# Substitutions in a minibinder against a bacterial DUF2442 domain-containing protein

The target was a bacterial DUF2442 domain-containing protein.

Target sequence: MTKAVAATANDDFSLDLKFDDGSVRRFYMTPYLEHGIFTELKDINFFKKVKVAFGTVQWPNEQNISPETLYLESVVISESSFA

Starting minibinder: EEELEELEKLLSSATRVRFRVEGVSVIVARPEPNIFSVRLKHGDQLVEVYVLVPAENREEDALRYIEYLVEELKRRSQ

Predicted structure:
């Protein structure tokens, strides 16, 4: 199970994530904003309160995403435009 | 202690499933098709989370994460 170690929320409801395998990825939350307690994340200020907990991301009302989903459904962010 | 079959039964119904794994008490519910409510207790430690699991193998993904949480609570009680 690959775990998140850092997270940054973006204004477009995506997360830039660093995982313990060294990869940097972006996860798009938009498809999930209509699901139960996760509807609270539609408030960008609430969305930006995300933190890393329990190997994944967590919001103030205990919303978590499974680490496997966070990893497998995120996309690798390339830094190659400068190299 | 509890098998994947008990979690699958929960996923097919709105029933809470209560079980113990290695001294950790676990209550799992599925308030939404893609959301698991998980409550874990180990000694004085209590963890409550709402887990989004939108992958095809939602039961297996949820079970694997619950196992991780159990190990984490055991580790933190050291």
């Amino acid at each position: 199970m690959t775990k998140a170690v850092a997270a940054t929320a973006n204004d477009d409801f995506s997360l830039d994530l660093k995982f313990d395998d060294g990869s940097v990825r972006r996860f798009y939350m938009t498809p999930y904003l209509e699901h139960g307690i996760f509807t609270e994340l539609k408030d960008i200020n609430f969305f930006k309160k995300v933190k890393v907990a329990f190997g994944t991301v967590q919001w103030p009302n205990e919303q978590n995403i499974s680490p496997e989903t966070l990893y497998l459904e995120s996309v690798v962010i390339s830094e190659s435009s400068f190299a | 202690e509890e098998e994947l079959e008990e979690l699958e039964k929960l996923l097919s119904s709105a029933t809470r499933v209560r079980f113990r794994v290695e001294g950790v008490s676990v209550i799992v519910a599925r308030p939404e098709p893609n959301i698991f409510s998980v409550r874990l207790k180990h000694g004085d430690q209590l963890v409550e989370v709402y887990v989004l699991v939108p992958a095809e193998n939602r039961e297996e993904d949820a079970l694997r994460y619950i196992e991780y949480l159990v190990e984490e609570l055991k580790r933190r009680s050291q």

All structures were generated by a model, and all effects on binding were computed from them rather than measured.

## L52K, P54F and Y65R

This mutant was predicted to bind much worse than the starting design, which remained the reference. It could not be placed reliably on the target. In the reference, binder Leu52 lay against target Tyr32, Phe38 and Ile65, Pro54 met target Tyr32 and Thr69, and Tyr65 hydrogen-bonded to target Asn64 and the Phe54 backbone. Putting a charge into Leu52's nonpolar site was one plausible cause.

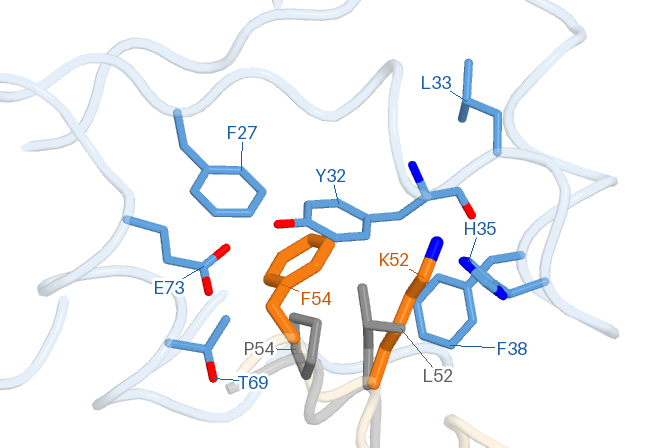
L52K and P54F laid onto the earlier pose near target Tyr32, Phe38 and Thr69, with old side chains gray, new ones orange and target residues blue. Only one of the repeated predictions is pictured each time, with dashes for its possible hydrogen bonds; only those that persist from model to model count as bonds in the text.

## E48R, L52R, R64K and E72Q

These substitutions were predicted to impair binding and were dropped. Binder Arg52 left the hydrophobic site for a salt bridge with target Glu73, while Arg48 made the backbone hydrogen bonds to target Glu62 and Asn64 previously seen for Tyr50. This suggested that the binder's fourth strand had slipped in register. Lys64 lost the salt bridge to target Glu68, and Gln72 stayed against target Phe54.

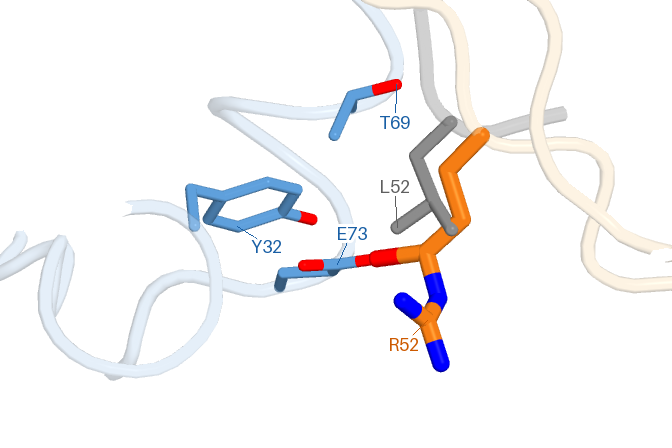
L52R near target Tyr32, Thr69 and Glu73, with the old binder laid onto the new pose.

## E48S, L63T, R64N and Y65F

The mutant was a better predicted binder and became the reference. Binder Ser48 hydrogen-bonded to target Glu62, replacing a like-charged glutamate. Phe65, in the second helix, gave up tyrosine's hydrogen bonds but nestled against target Phe54, Thr56 and Pro67. Asn64 lost the salt bridge to target Glu68, and Thr63 lay outside the interface. Better charge matching and ring packing may have outweighed the lost bonds.

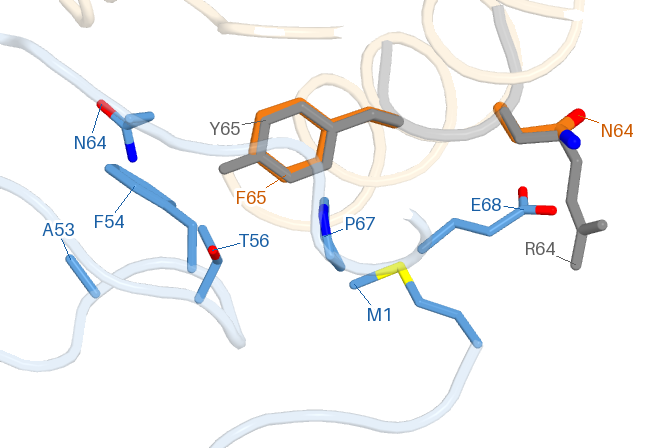
Y65F and R64N near target Phe54, Thr56, Pro67 and Glu68.

## V38L and D61K

This pair was expected to give a weaker binder and was not kept. Binder Lys61 removed a like-charge pairing with target Glu68 but sacrificed aspartate's hydrogen bond to target Ser66, which also lost contact with binder Val53. Position 38, in the third strand, stayed clear of the target, so any effect of leucine there was probably indirect.

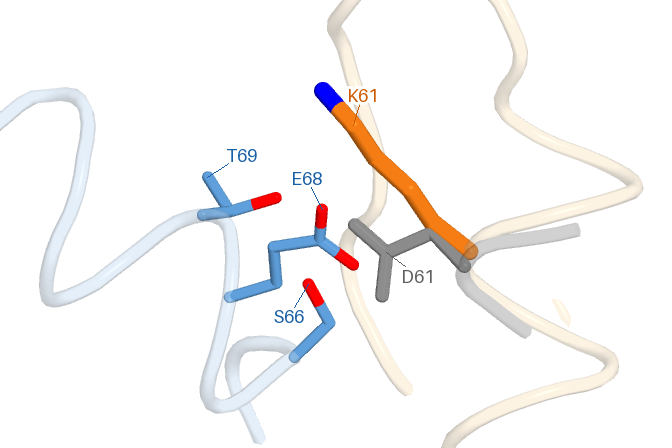
D61K near target Ser66, Glu68 and Thr69.

## N34I and P54S

The mutant was a much poorer predicted binder, and the reference stood. Binder Ser54 hydrogen-bonded to target Tyr32 and, through its backbone, to Thr69, whereas Ile34 lost asparagine's slight contact with target His35. Elsewhere, binder Glu32, Val47 and Ser48 lost their interactions with target Gly36, Phe54 and Glu62, respectively. The local changes did not explain so large a decline.

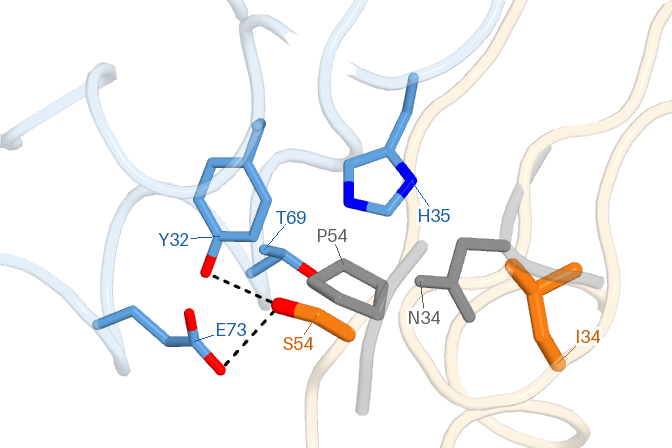
P54S and N34I near target Tyr32, His35 and Thr69.

## I35L, Y50F, L52F and F65V

Together these substitutions were predicted to impair binding severely and were discarded. No dependable complex emerged. All altered residues that contacted the target, including binder Ile35 beside target His35 and Phe38, and Tyr50 beside target Ile37 and Glu62. Because every replacement was hydrophobic, the result suggested that shape mattered as well as nonpolar character.

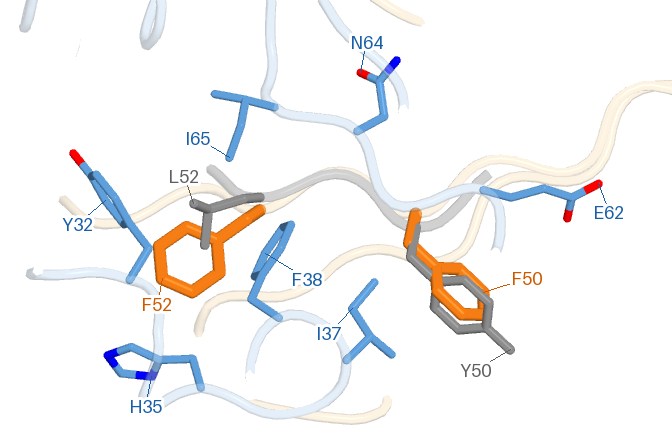
Y50F and L52F near target Tyr32, Ile37, Phe38, Glu62 and Ile65.

## P54S, A55R and D61K

This mutant was predicted to bind better and became the reference. Binder Arg55, in the loop after the fourth strand, formed a salt bridge with target Glu73, which alanine had not reached. Ser54 hydrogen-bonded to target Tyr32, Thr69 and Glu73, and Lys61 and Asn64 both met target Glu68. P54S and D61K had each appeared in poorer predicted binders, so their value seemed to depend on context, perhaps on Arg55 anchoring the loop.

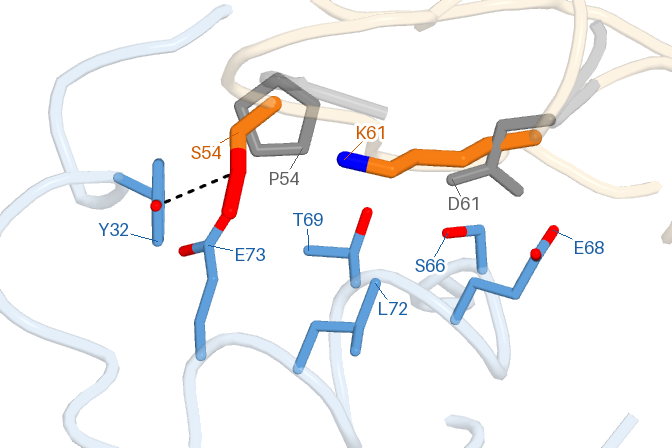
P54S and D61K near target Tyr32, Glu68, Thr69 and Glu73.

## V51A and E59L

The pair was expected to yield a much weaker binder and was rejected. Binder Val51 had rested against target Ser66, but alanine only grazed target Asn64, and the salt bridge from binder Arg55 to target Glu73 disappeared. Position 59 made no lasting contact either way. Alanine, which is smaller and less suited to strands, may have loosened the binding edge.

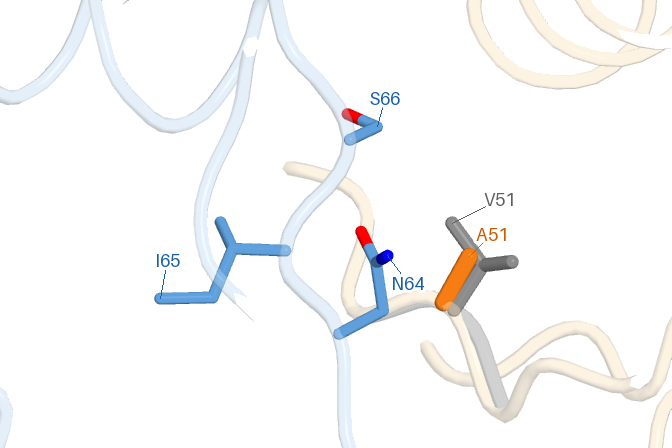
V51A near target Asn64, Ile65 and Ser66.

## E1S and V47I

These substitutions were predicted to improve binding and were carried forward. Binder Ile47 kept valine's contact with target Phe54, and its extra carbon may have covered the ring more fully. Ser1 lay away from the interface. With no new contacts, the source of the gain remained uncertain.

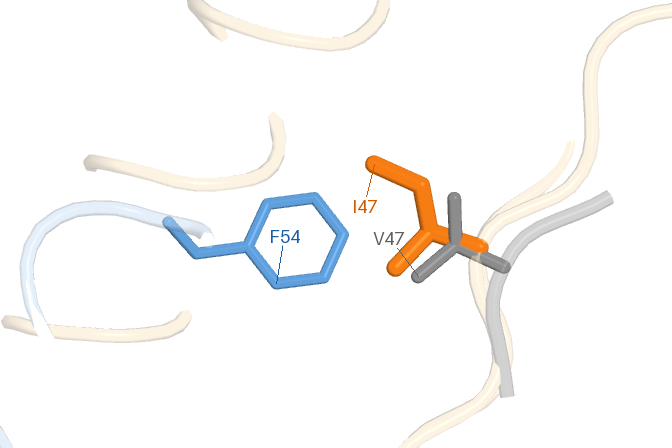
V47I beside target Phe54.

## S12N and I66V

The mutant was predicted to bind about as well as the reference, which was retained. Neither of these helical binder positions engaged the target before or after substitution, consistent with the neutral result.

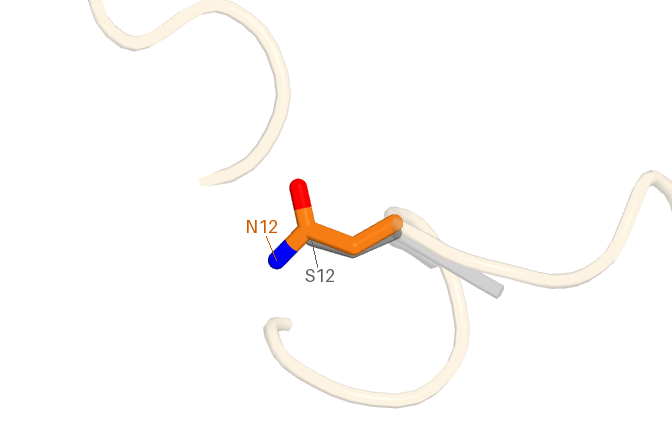
S12N, with no target residue close enough to be drawn.

## Y50I and S54F

This combination was a far poorer predicted binder and was set aside. Its position on the target was unresolved. Isoleucine removed the binder ring that had lain against target Ile37 and Glu62, and phenylalanine removed the hydroxyl bonded to target Tyr32 and Glu73. Either loss could have been responsible, as could crowding at binder position 54.

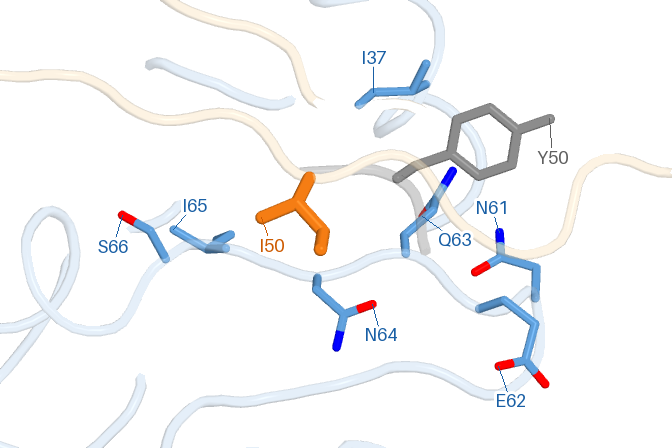
Y50I near target Ile37, Glu62 and Asn64.

## Y50E, E60Q, K61H and F65Y

The mutant was predicted to bind worse and was not adopted. Binder Glu50 preserved the backbone pairing but brought a probably repulsive charge close to target Glu62. Tyr65 regained a hydrogen bond to target Asn64, His61 still met target Glu68, and Gln60 lost a marginal contact with that glutamate. Binder Ser54 also lost its bonds to target Tyr32 and Glu73.

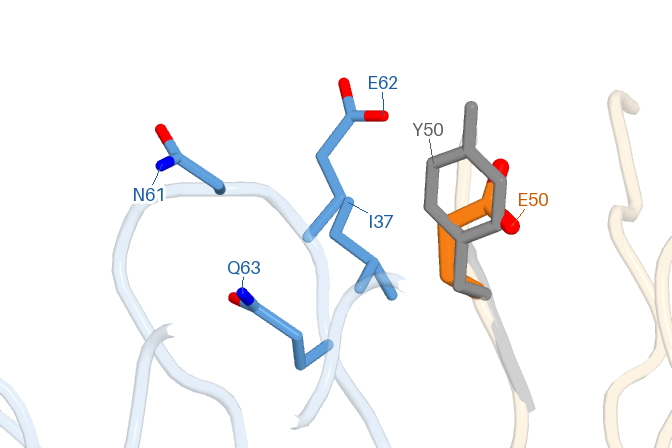
Y50E near target Ile37 and Glu62.

## V21T and N34I

This pair was expected to give a stronger binder and formed the new reference. Binder Ile34 gave up asparagine's hydrogen bond to target His35 but lay against both that ring and target Tyr32, while binder Glu32 picked up a hydrogen bond to His35. Thr21 did not touch the target. N34I had earlier featured in a much poorer predicted binder, so the intervening substitutions may have positioned this loop to use a nonpolar side chain.

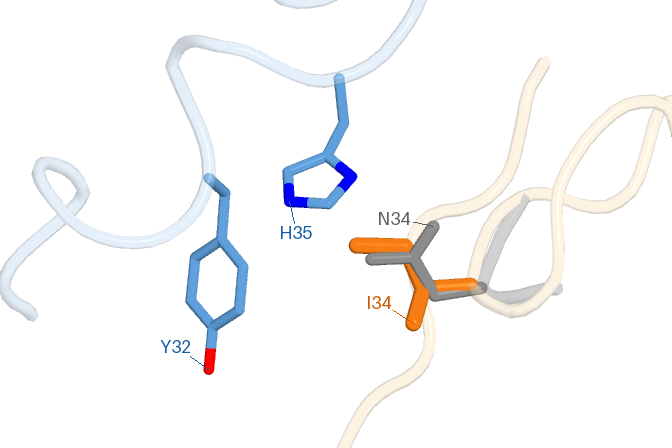
N34I beside target Tyr32 and His35.

## I34A, R55Y, K61R and L69A

The mutant was predicted to bind far worse, leaving the reference unchanged. The alanines removed binder Ile34's contacts with target Tyr32 and His35, and Leu69's with target Phe54. Tyr55 exchanged the salt bridge to target Glu73 for contact with target Leu72. Arg61 gained a salt bridge to target Glu68, which apparently could not offset the losses.

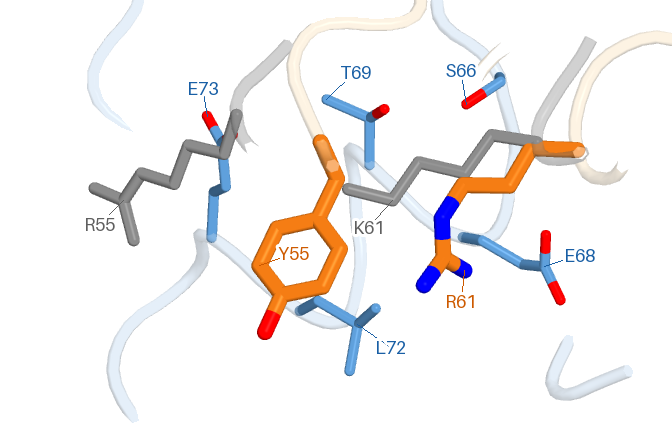
K61R and R55Y near target Glu68, Leu72 and Glu73.

## I34Y and R76L

These substitutions produced a poorer predicted binder and were dropped. Binder Tyr34 touched target His35 but not Tyr32, and binder Glu32 lost its hydrogen bond to His35. Leu76 gave up only a glancing contact with target Phe54. The bulkier ring may have fitted beside the two target aromatics less well than isoleucine.

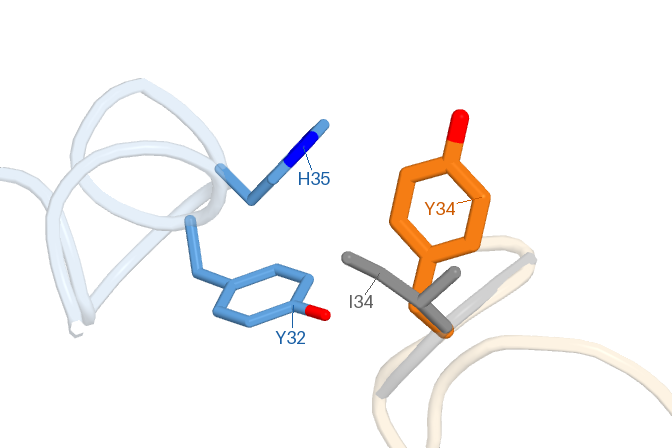
I34Y beside target Tyr32 and His35.

## E32H, L52Y, F65V and R76G

This mutant was expected to be a much weaker binder and was rejected. The model found no convincing way to dock it. Binder Glu32 had bonded to target His35 and Gly36, whereas Arg76 had been peripheral. Tyr52 may have been too large for leucine's hydrophobic site, and Val65 too small to span target Phe54, Thr56 and Pro67.

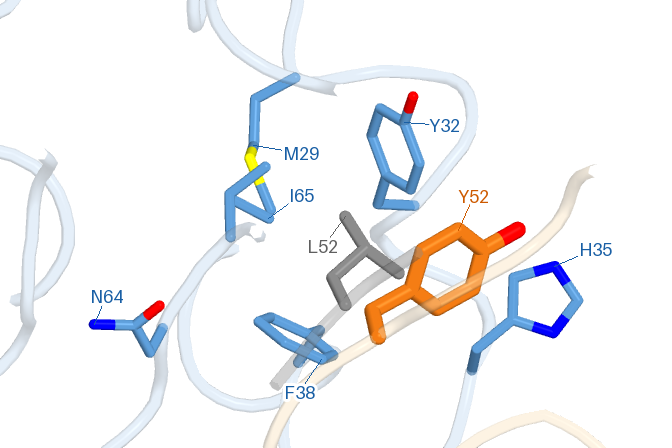
L52Y near target Tyr32, Phe38 and Ile65.

## I35M, L52V, S54L and F65M

The substitutions were predicted to impair binding greatly and were not kept. The binding mode was again uncertain. Binder Val52 shortened the side chain facing target Tyr32, Phe38 and Ile65, and Leu54 lacked serine's hydroxyl. Flexible methionines replaced the branched Ile35 and the aromatic Phe65, possibly weakening their fit, although the individual effects could not be separated.

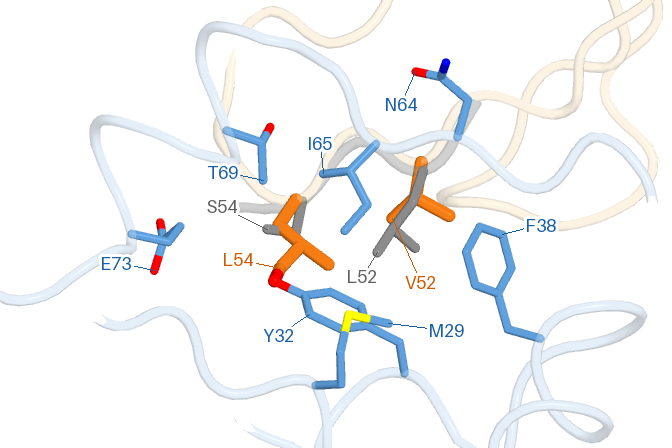
L52V and S54L near target Tyr32, Phe38, Ile65 and Glu73.

## Final design and what the target favored

The best design was the reference established by V21T and N34I, which also carried E1S, V47I, E48S, P54S, A55R, D61K, L63T, R64N and Y65F. It had a confidently modelled interface and was predicted to bind much better than the starting design.

Final minibinder: SEELEELEKLLSSATRVRFRTEGVSVIVARPEPIIFSVRLKHGDQLISVYVLVSRENREEKATNFIEYLVEELKRRSQ

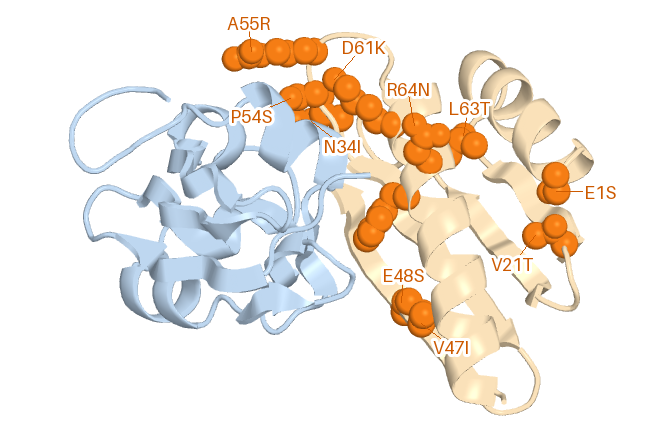
The final complex, with the target pale blue, the binder pale orange and side chains that differ from the start as orange spheres.

The predictions favored a binder strand paired through the backbones of Tyr50 and Leu52 with target Glu62, Asn64 and Ser66. They favored an aromatic ring at binder position 50, valine at 51 and leucine at 52. Every mutant that replaced Leu52 was a poorer predicted binder, although each carried other substitutions.

Nonpolar packing flanked this strand. Binder Ile47, Val49, Phe65, Tyr68 and Leu69 gathered around target Phe54, while Ile34 and Ile35 covered target Tyr32, His35 and Phe38. Polar sites were best served, in combination, by binder Glu32 at target His35, Ser48 at Glu62, Ser54 and Arg55 at Glu73, and Lys61 and Asn64 at Glu68.

With the caveat that no substitution was tested alone, the predictions argued against charged or differently sized residues at binder position 52, bulky hydrophobic residues at 54 and non-aromatic residues at 65. They also disfavored acids facing target Glu62 and trimming binder positions 34, 51 or 69 to alanine.